# Designing an antibody against ZapA

The target is the cell division protein ZapA from a Bacteroidales bacterium, possibly just one domain of it. The site is mostly a surface of beta strands, with a helix alongside, and the binder is an antibody Fv.

Target sequence: MTDSFTINLFLADKHYPLRIKRSEEALFREAGRLVNDKLAQYRNHFDVNQSGLDLKDLLAMVACQLAIESLKANQSSDTTVYEERIATLTQELDAFLR

Starting design: VH: QVQLQESGPGLVKPSETLSLTCTVSGGSISEGGYLWGWIRQPPGKGLEWIGSIDSSGSADYNPSLKSRVTISVDTSKNQFSLKMNSMTAADTAVYYCARQIRILDLVNGRPGSLFSDYWGQGTLVTVSS VL: QSALTQPPSVSGAPGQRVAISCTGSSADSEDLEPVHWYQQLPRTAPKLLIYGDTLRASGVPDRFSGSQSGTSASLVITGLQPEDEADYFCQSLDPSLNASVFGTGTKVTVL

The predicted pose of the binder on its target:
Amino acid sequence: MTDSFTINLFLADKHYPLRIKRSEEALFREAGRLVNDKLAQYRNHFDVNQSGLDLKDLLAMVACQLAIESLKANQSSDTTVYEERIATLTQELDAFLR
Amino acid sequence: QVQLQESGPGLVKPSETLSLTCTVSGGSISEGGYLWGWIRQPPGKGLEWIGSIDSSGSADYNPSLKSRVTISVDTSKNQFSLKMNSMTAADTAVYYCARQIRILDLVNGRPGSLFSDYWGQGTLVTVSS
Amino acid sequence: QSALTQPPSVSGAPGQRVAISCTGSSADSEDLEPVHWYQQLPRTAPKLLIYGDTLRASGVPDRFSGSQSGTSASLVITGLQPEDEADYFCQSLDPSLNASVFGTGTKVTVL
Repeated sequence: MTDSFTINLFLADKHYPLRIKRSEEALFREAGRLVNDKLAQYRNHFDVNQSGLDLKDLLAMVACQLAIESLKANQSSDTTVYEERIATLTQELDAFLR
Repeated sequence: QVQLQESGPGLVKPSETLSLTCTVSGGSISEGGYLWGWIRQPPGKGLEWIGSIDSSGSADYNPSLKSRVTISVDTSKNQFSLKMNSMTAADTAVYYCARQIRILDLVNGRPGSLFSDYWGQGTLVTVSS
Repeated sequence: QSALTQPPSVSGAPGQRVAISCTGSSADSEDLEPVHWYQQLPRTAPKLLIYGDTLRASGVPDRFSGSQSGTSASLVITGLQPEDEADYFCQSLDPSLNASVFGTGTKVTVL
């Protein structure tokens, strides 16, 4: 029937109730941990009170770092399989962000 | 702990405008990520959502009430308000304010349903001459 | 748009199980949006029990559980206790109106 359900995902100091596909639960939780870990790295590197950076700035840096890592993964030595997978993920991401 | 308290008149004459205010304490409207809503309950009857507003002043309303309802927010006072025009006896109800959270529907790519995690105690508004 | 339909009342003895249904009236056969559940004790404001189909709000005992399939949702109370005597309301989204909708309410009586 429906293969979707609601999780309460912790991201950047807040809980977000999200309706997701059940098959993707582990991926969402792993992505959440990854984002929180990188945010913590940026907080440790930059003192937000002294640097003038706020949470929005730090999240933009996390997004940029993750985008760079994704683009570098496209440049690996066996690109044909990855090109097909990236096209699929890009279509899924476009639908997700819409 | 977030607390909400309704204030305003308990008696309104027919055809006049209801004005209610909800004061938020133990938390801040400007924090973001929440909606602030009004819900009413006629005595002995069920609940009806009136509308919700975010910290930027963007509001959504129950279509059946939209023509006579305005919700506003004053972040400097940590308050949000309800105005409802053209009151009738059918509008006699307990009026609640509430803090609300929207589920983000990533399956369908749209805002999802809304739930209320903190409620005020409610205030009875009677419409009578 | 019609409200979500609940039975007007259900009853049970202490320790028993009761279930409250919440059924959408959509003629489109569309699945319900995630359903939330509230308890309203006499002369008090509603209190959130369940959100997003199945998630319990903070401090809510695990004898309260929610489930949802298709056009219907259910709140189950196991180990019924006298303090559970209250009105219970479901809530969801009517996507055709983009409006929040409450169910008709169910009075739970503890015998």

Residues are numbered sequentially along each chain, not by an antibody convention. At the start, the heavy-chain CDR-H3 loop pairs backbone to backbone with the target strand carrying Pro17, Leu18 and Arg19, and reaches the target's helix at Phe28. The light chain meets target Thr6, Ile7, Asn8 and Arg19.

All structures and binding changes here are computed predictions, not experimental observations. Each step is made on the best design so far and compared with it.

## Step 1: What do heavy-chain isoleucine 103 to threonine and light-chain aspartate 53 to leucine do?

Result: The modelled interaction gets weaker, and neither substitution is kept. Heavy-chain Ile103 lies against target Thr6, Pro17, Leu18 and Arg19, whereas the smaller, polar threonine only grazes Pro17 and Arg19. Light-chain position 53 is marginal with either residue, so lost nonpolar packing is the likelier cause.

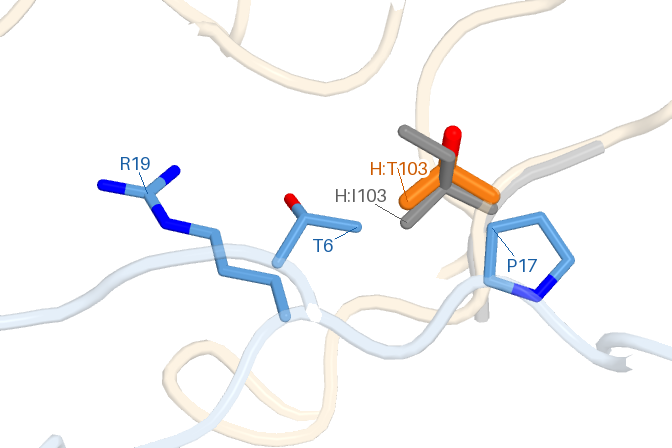
Heavy-chain isoleucine 103 to threonine near target Thr6, Pro17 and Arg19, with the old side chain gray, the new one orange and the target's residues blue. These views use one predicted model apiece and draw its polar contacts as dashes; the text follows the consensus of the predictions, so the two can differ.

## Step 2: How do heavy-chain isoleucine 103 to valine and phenylalanine 115 to arginine fare?

Result: The pair weakens the modelled interaction and is dropped. Valine is nonpolar but a carbon shorter than isoleucine, and holds only target Pro17. Heavy-chain Phe115 also rests on that proline, which arginine scarcely reaches. Both losses may matter.

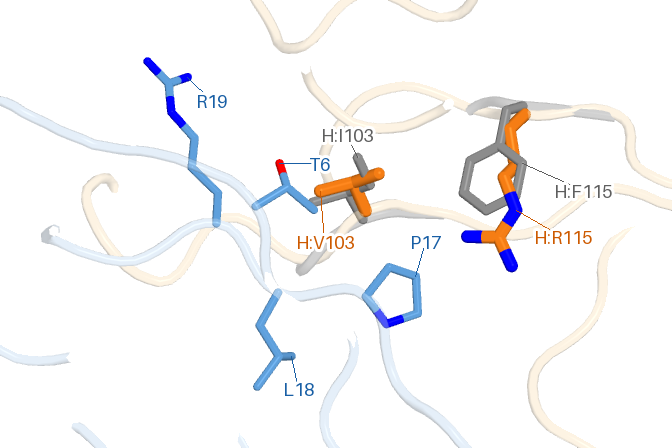
Heavy-chain isoleucine 103 to valine and phenylalanine 115 to arginine, with target Thr6, Pro17, Leu18 and Arg19.

## Step 3: What about heavy-chain leucine 106 to phenylalanine with light-chain aspartate 53 to glycine?

Result: The modelled interaction gets stronger, and both substitutions are carried forward. Like leucine, heavy-chain Phe106 sits against target Leu18 and Phe28 and hydrogen-bonds to the Arg19 backbone. Its flat ring may fit this nonpolar patch more fully. Light-chain Gly53 gives up faint contact with target Phe5 and Thr6, and the two effects cannot be separated.

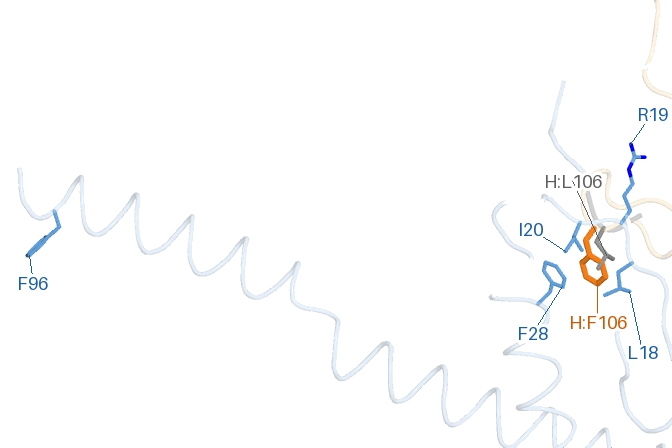
Heavy-chain leucine 106 to phenylalanine, with target Leu18, Arg19, Ile20 and Phe28.

## Step 4: What follows from heavy-chain isoleucine 103 to serine and phenylalanine 115 to arginine?

Result: The modelled interaction becomes much weaker, so the step 3 design stays. No reliable bound arrangement emerges, leaving no new contacts to read. Both original side chains cover target Pro17, and polar replacements plausibly strip away that cover.

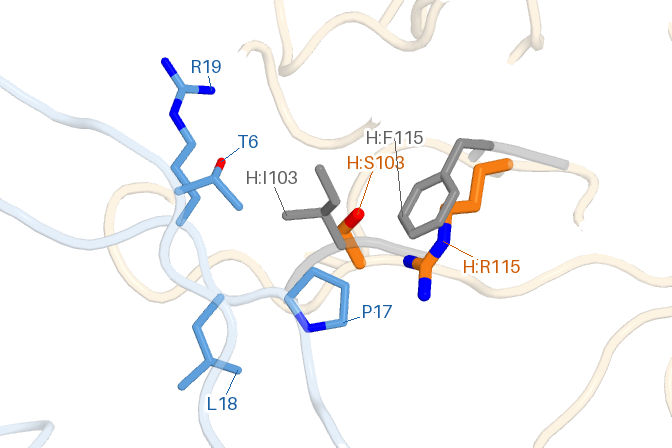
Heavy-chain isoleucine 103 to serine and phenylalanine 115 to arginine, with target Thr6, Pro17, Leu18 and Arg19.

## Step 5: What happens with heavy-chain aspartate 105 to glutamine and phenylalanine 106 to leucine?

Result: A large weakening of the modelled interaction rules this pair out. Neutral glutamine turns the salt bridge between heavy-chain Asp105 and target Arg19 into a hydrogen bond. Leucine keeps target Phe28 but loses Leu18 and the backbone bond to Arg19. Heavy-chain Ile103 and Val107 also shed contacts, suggesting a looser loop.

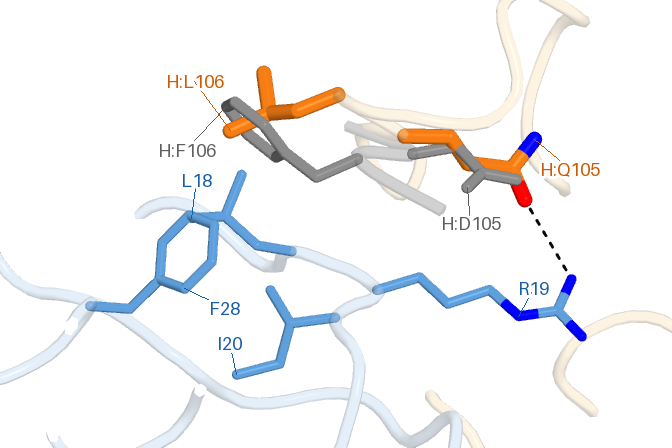
Heavy-chain aspartate 105 to glutamine and phenylalanine 106 to leucine, with target Leu18, Arg19, Ile20 and Phe28.

## Step 6: What comes of heavy-chain asparagine 108 to aspartate and glycine 109 to leucine, plus light-chain aspartate 31 to glutamate?

Result: Together they strengthen the modelled interaction, giving a new best design so far. Heavy-chain Asp108 forms a salt bridge with target Arg19, which asparagine only brushed. The longer light-chain Glu31 trades contact with target Met1 for a hydrogen bond to Ser4 and a salt bridge to Arg19, while light-chain Glu33 loses its own bridge. Heavy-chain position 109 has no lasting target contact before or after. Better charge pairing is a reasonable explanation, though no substitution is tested alone.

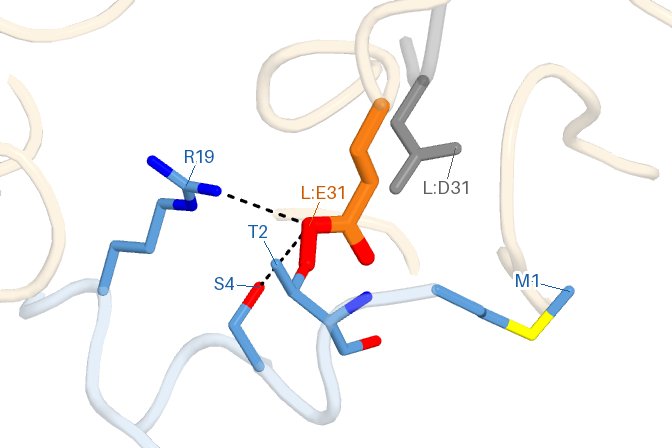
Light-chain aspartate 31 to glutamate, with target Met1, Thr2, Ser4 and Arg19.

## Step 7: How does heavy-chain phenylalanine 106 to leucine fare with light-chain glutamate 33 to tryptophan and proline 34 to leucine?

Result: The modelled interaction is far weaker, and all three are discarded. Heavy-chain Leu106 keeps the ring's partners, and both new light-chain residues lean on target Arg19. However, that arginine loses its salt bridge to light-chain Glu31 and its contact with heavy-chain Ile103. Added bulk may disturb its surroundings.

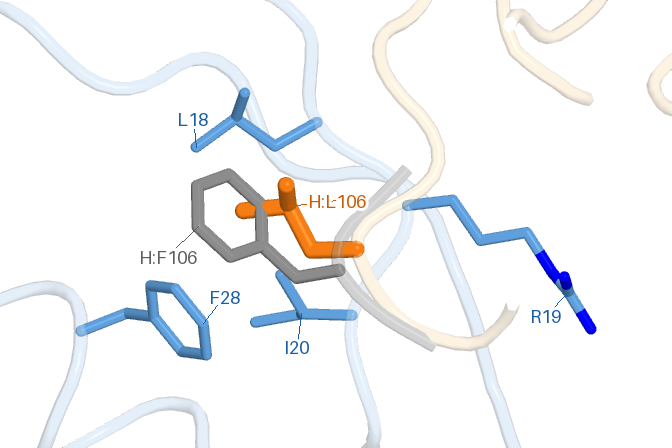
Heavy-chain phenylalanine 106 to leucine, with target Leu18, Arg19, Ile20 and Phe28.

## Step 8: What do heavy-chain arginine 102 to proline and leucine 104 to proline do?

Result: They weaken the modelled interaction sharply and are not kept. Heavy-chain Leu104 bonds to the backbones of target Pro17 and Arg19. Proline has no amide hydrogen to donate, which probably explains why the Pro17 bond disappears. Heavy-chain Pro102 loses arginine's slight touch on Pro17. The binder shifts, gaining contacts elsewhere but losing packing at heavy-chain Ile101 and Ile103.

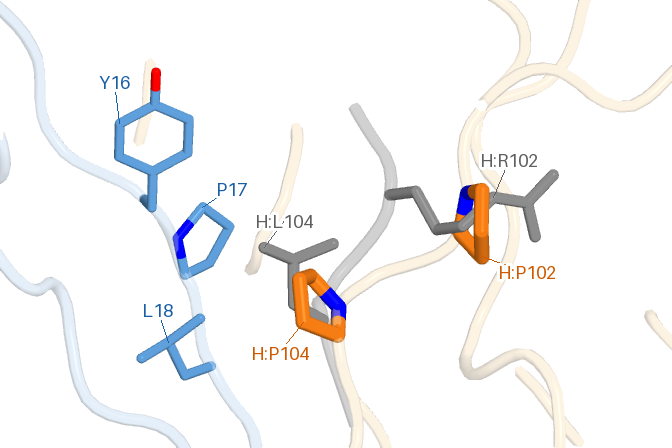
Heavy-chain arginine 102 to proline and leucine 104 to proline, with target Tyr16, Pro17 and Leu18.

## Step 9: What about heavy-chain phenylalanine 106 to leucine with light-chain threonine 54 to valine and leucine 55 to isoleucine?

Result: The modelled interaction weakens, so the step 6 design stays. The contacts do not explain why: heavy-chain Leu106 keeps the same partners, light-chain position 54 still skims target Thr6, and light-chain Ile55 adds Asn8 to Thr6 and Ile7. Losing the aromatic ring may contribute.

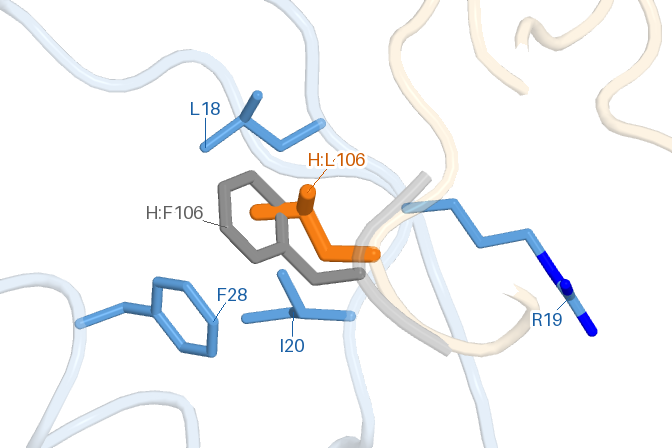
Heavy-chain phenylalanine 106 to leucine, with target Leu18, Arg19, Ile20 and Phe28.

## Step 10: What is the effect of heavy-chain glycine 33 to serine and aspartate 105 to glutamine?

Result: The modelled interaction gets much weaker, and both are dropped. Serine still hydrogen-bonds to target Lys14, as glycine's backbone does. Glutamine again replaces a salt bridge to target Arg19 with a hydrogen bond. Heavy-chain Asp108 and light-chain Glu31 lose their bridges too, though light-chain Glu33 regains one. This suggests that heavy-chain Asp105 helps organize the charges around Arg19.

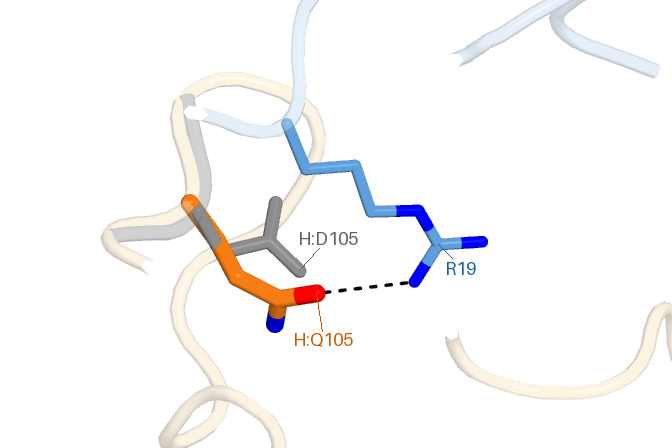
Heavy-chain aspartate 105 to glutamine, with target Arg19.

## Step 11: How do light-chain glutamate 31 to asparagine and glycine 52 to histidine fare?

Result: This pair is set aside after greatly weakening the modelled interaction. Shorter, neutral asparagine loses glutamate's bonds to target Ser4 and Arg19. Histidine hydrogen-bonds to target Thr6, as glycine's backbone does, and adds packing against Thr6 and Pro17. It may crowd its neighbours, since heavy-chain Ile103 loses Thr6 and Arg19, and light-chain Pro34 loses Arg19.

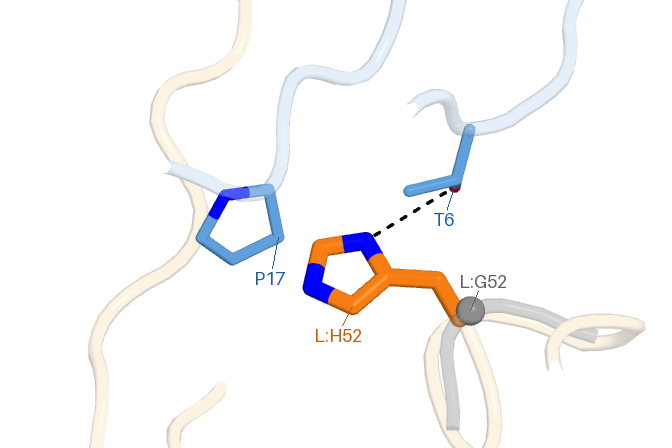
Light-chain glycine 52 to histidine, with target Thr6 and Pro17.

## Step 12: What happens with heavy-chain phenylalanine 106 to tryptophan and aspartate 108 to glutamine?

Result: The modelled interaction weakens substantially, and neither is kept. Tryptophan reaches the same target residues as phenylalanine, but glutamine exchanges the salt bridge with target Arg19 for a glancing contact. Light-chain Glu33 picks up a bridge, while light-chain Gly52 loses its bond to target Thr6. The missing charge, the larger ring or both could be responsible.

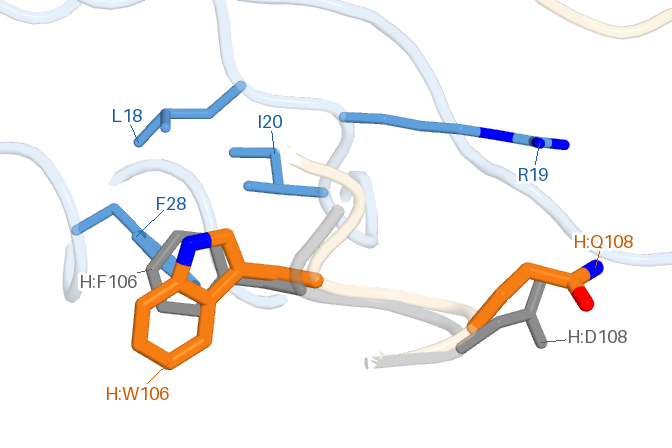
Heavy-chain phenylalanine 106 to tryptophan and aspartate 108 to glutamine, with target Leu18, Arg19, Ile20 and Phe28.

## Step 13: What comes of heavy-chain arginine 102 to leucine and aspartate 105 to phenylalanine?

Result: The modelled interaction is much weaker, and the variant is discarded. Its position on the target is too uncertain to give contacts. Heavy-chain Arg102 hardly meets target Pro17, so the likelier cause is replacing the acidic partner of target Arg19 with an uncharged ring.

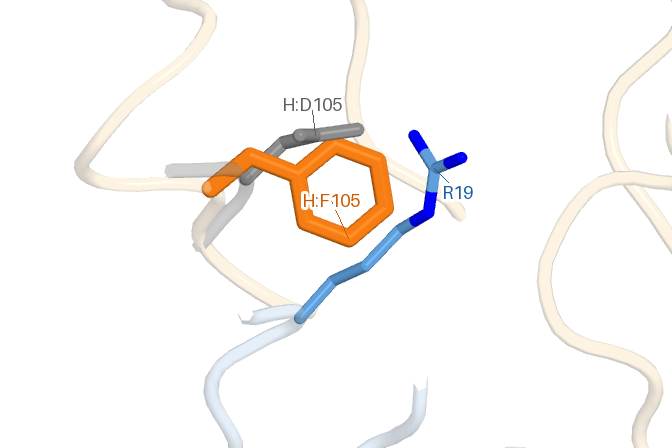
Heavy-chain aspartate 105 to phenylalanine beside target Arg19, with the variant laid onto the earlier design's pose.

## Step 14: What about heavy-chain leucine 104 to tyrosine and aspartate 105 to tryptophan, plus light-chain glycine 52 to tyrosine?

Result: The modelled interaction gets far weaker, and none is carried forward. No dependable placement is found. Large rings replace a leucine against target Leu18, an aspartate paired with Arg19 and a glycine bonded to Thr6, so crowding and lost charge are both plausible.

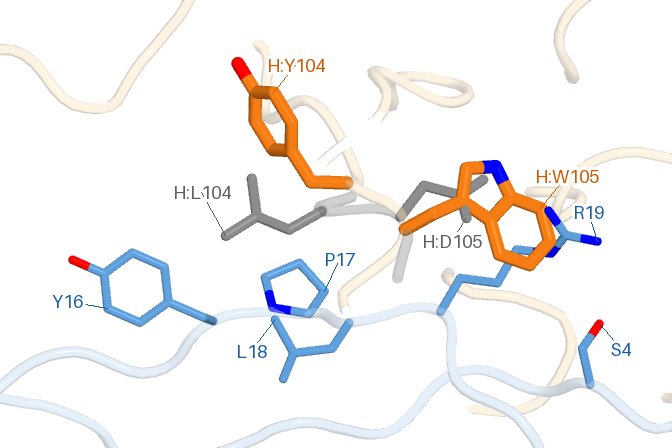
Heavy-chain leucine 104 to tyrosine and aspartate 105 to tryptophan, laid onto the earlier pose near target Pro17, Leu18 and Arg19.

## Step 15: How does heavy-chain valine 107 to glutamate fare with light-chain glutamate 31 to alanine and leucine 55 to aspartate?

Result: A much weaker modelled interaction leaves the step 6 design in place. Heavy-chain Glu107 keeps valine's contacts with target Arg19 and Ile20 and adds hydrogen bonds to Ser4 and the Lys21 backbone. But light-chain Ala31 loses Ser4 and Arg19, Asp55 loses leucine's packing on target Thr6 and Ile7, and Gly52 no longer bonds to Thr6. These light-chain losses may outweigh any gain.

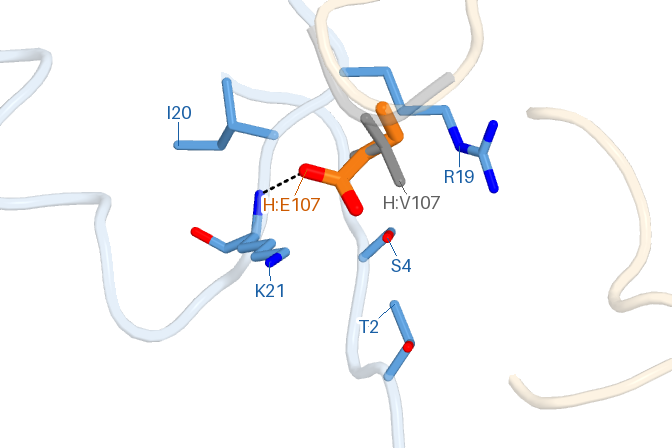
Heavy-chain valine 107 to glutamate, with target Ser4, Arg19, Ile20 and Lys21.

## Step 16: What do heavy-chain valine 107 to glycine and light-chain glycine 52 to asparagine do?

Result: They weaken the modelled interaction greatly and are dropped. The binder has no trustworthy docked position. Glycine removes the side chain lying on target Arg19 and Ile20 and may loosen the loop, while asparagine adds bulk where the light-chain backbone meets target Thr6.

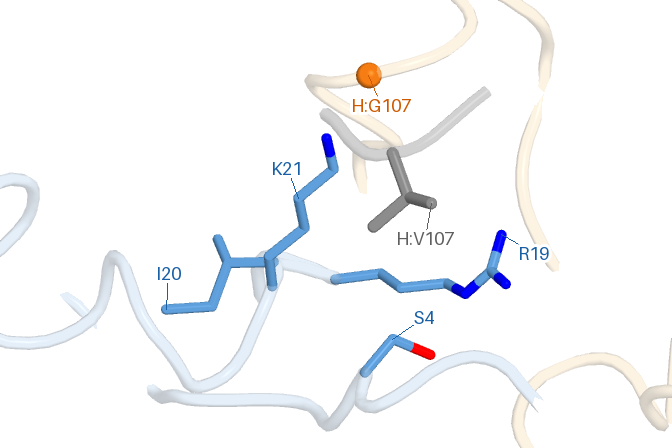
Heavy-chain valine 107 to glycine, laid onto the earlier pose near target Ser4, Arg19, Ile20 and Lys21.

## Step 17: What follows from heavy-chain phenylalanine 106 to tyrosine and valine 107 to isoleucine?

Result: The modelled interaction gets weaker, so neither stays. Tyrosine preserves phenylalanine's contacts, and isoleucine extends valine's reach to target Thr2, Ser4 and Lys21. The contacts do not account for the loss, although tyrosine's hydroxyl may suit the patch at target Leu18 and Phe28 poorly.

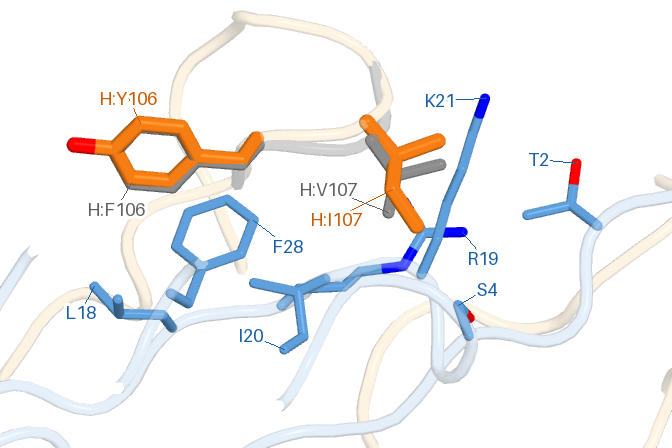
Heavy-chain phenylalanine 106 to tyrosine and valine 107 to isoleucine, with target Ser4, Leu18, Arg19, Ile20, Lys21 and Phe28.

## Step 18: What is the effect of light-chain proline 34 to isoleucine and tyrosine 51 to leucine?

Result: The modelled interaction weakens, and both are discarded. Isoleucine rests on target Arg19 as proline does, but leucine only grazes target Pro17, which the tyrosine covers. Heavy-chain Ile103 also loses target Thr6, Leu18 and Arg19, suggesting that these light-chain residues help hold it in place.

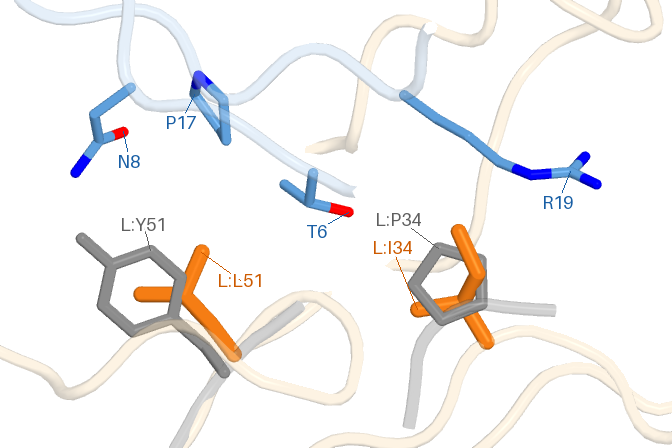
Light-chain proline 34 to isoleucine and tyrosine 51 to leucine, with target Thr6, Asn8, Pro17 and Arg19.

## Which design is best overall?

The step 6 design is best. It carries heavy-chain Phe106, Asp108 and Leu109 with light-chain Glu31 and Gly53. Its modelled interaction is much stronger than the starting design's, and its interface is predicted with moderate confidence.

Final design: VH: QVQLQESGPGLVKPSETLSLTCTVSGGSISEGGYLWGWIRQPPGKGLEWIGSIDSSGSADYNPSLKSRVTISVDTSKNQFSLKMNSMTAADTAVYYCARQIRILDFVDLRPGSLFSDYWGQGTLVTVSS VL: QSALTQPPSVSGAPGQRVAISCTGSSADSEELEPVHWYQQLPRTAPKLLIYGGTLRASGVPDRFSGSQSGTSASLVITGLQPEDEADYFCQSLDPSLNASVFGTGTKVTVL

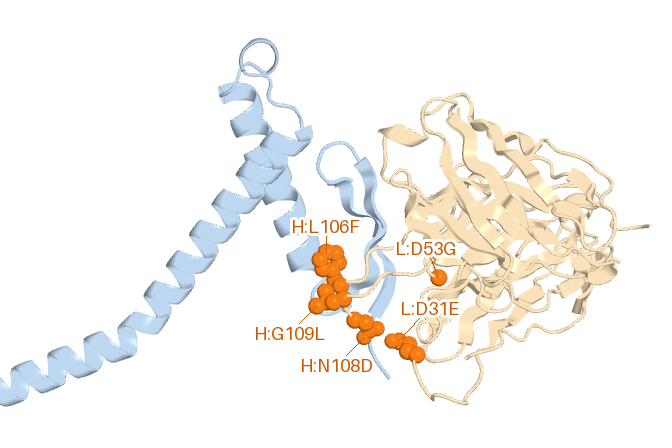
The final complex, with the target pale blue, the binder pale orange and side chains that differ from the start as orange spheres.

## What does this target want from a binder?

Every step combines substitutions, so preferences at single positions are inferences. The predictions favor a CDR-H3 backbone paired with the target strand from Pro17 to Arg19, through heavy-chain positions 104 and 106, with nonpolar side chains around it. Heavy-chain Ile103 spans target Thr6, Pro17, Leu18 and Arg19, while heavy-chain Ile101 and Phe115 and light-chain Tyr51 cover Pro17. Heavy-chain Leu104 meets target Leu18, Phe106 meets Leu18 and Phe28, and Val107 meets Arg19 and Ile20.

They also favor acidic partners for target Arg19, at heavy-chain Asp105 and Asp108 and light-chain Glu31. Beside target Thr6, they favor a small residue at light-chain 52, here glycine, and a nonpolar one at 55, here leucine.

The predictions weigh against smaller or polar residues at heavy-chain 103, proline at heavy-chain 104, neutralizing those acidic residues, and added bulk at light-chain 34 or 52. Designs with leucine, tyrosine or tryptophan at heavy-chain 106 all trail their phenylalanine counterparts, and extra contacts alone do not ensure stronger predicted binding.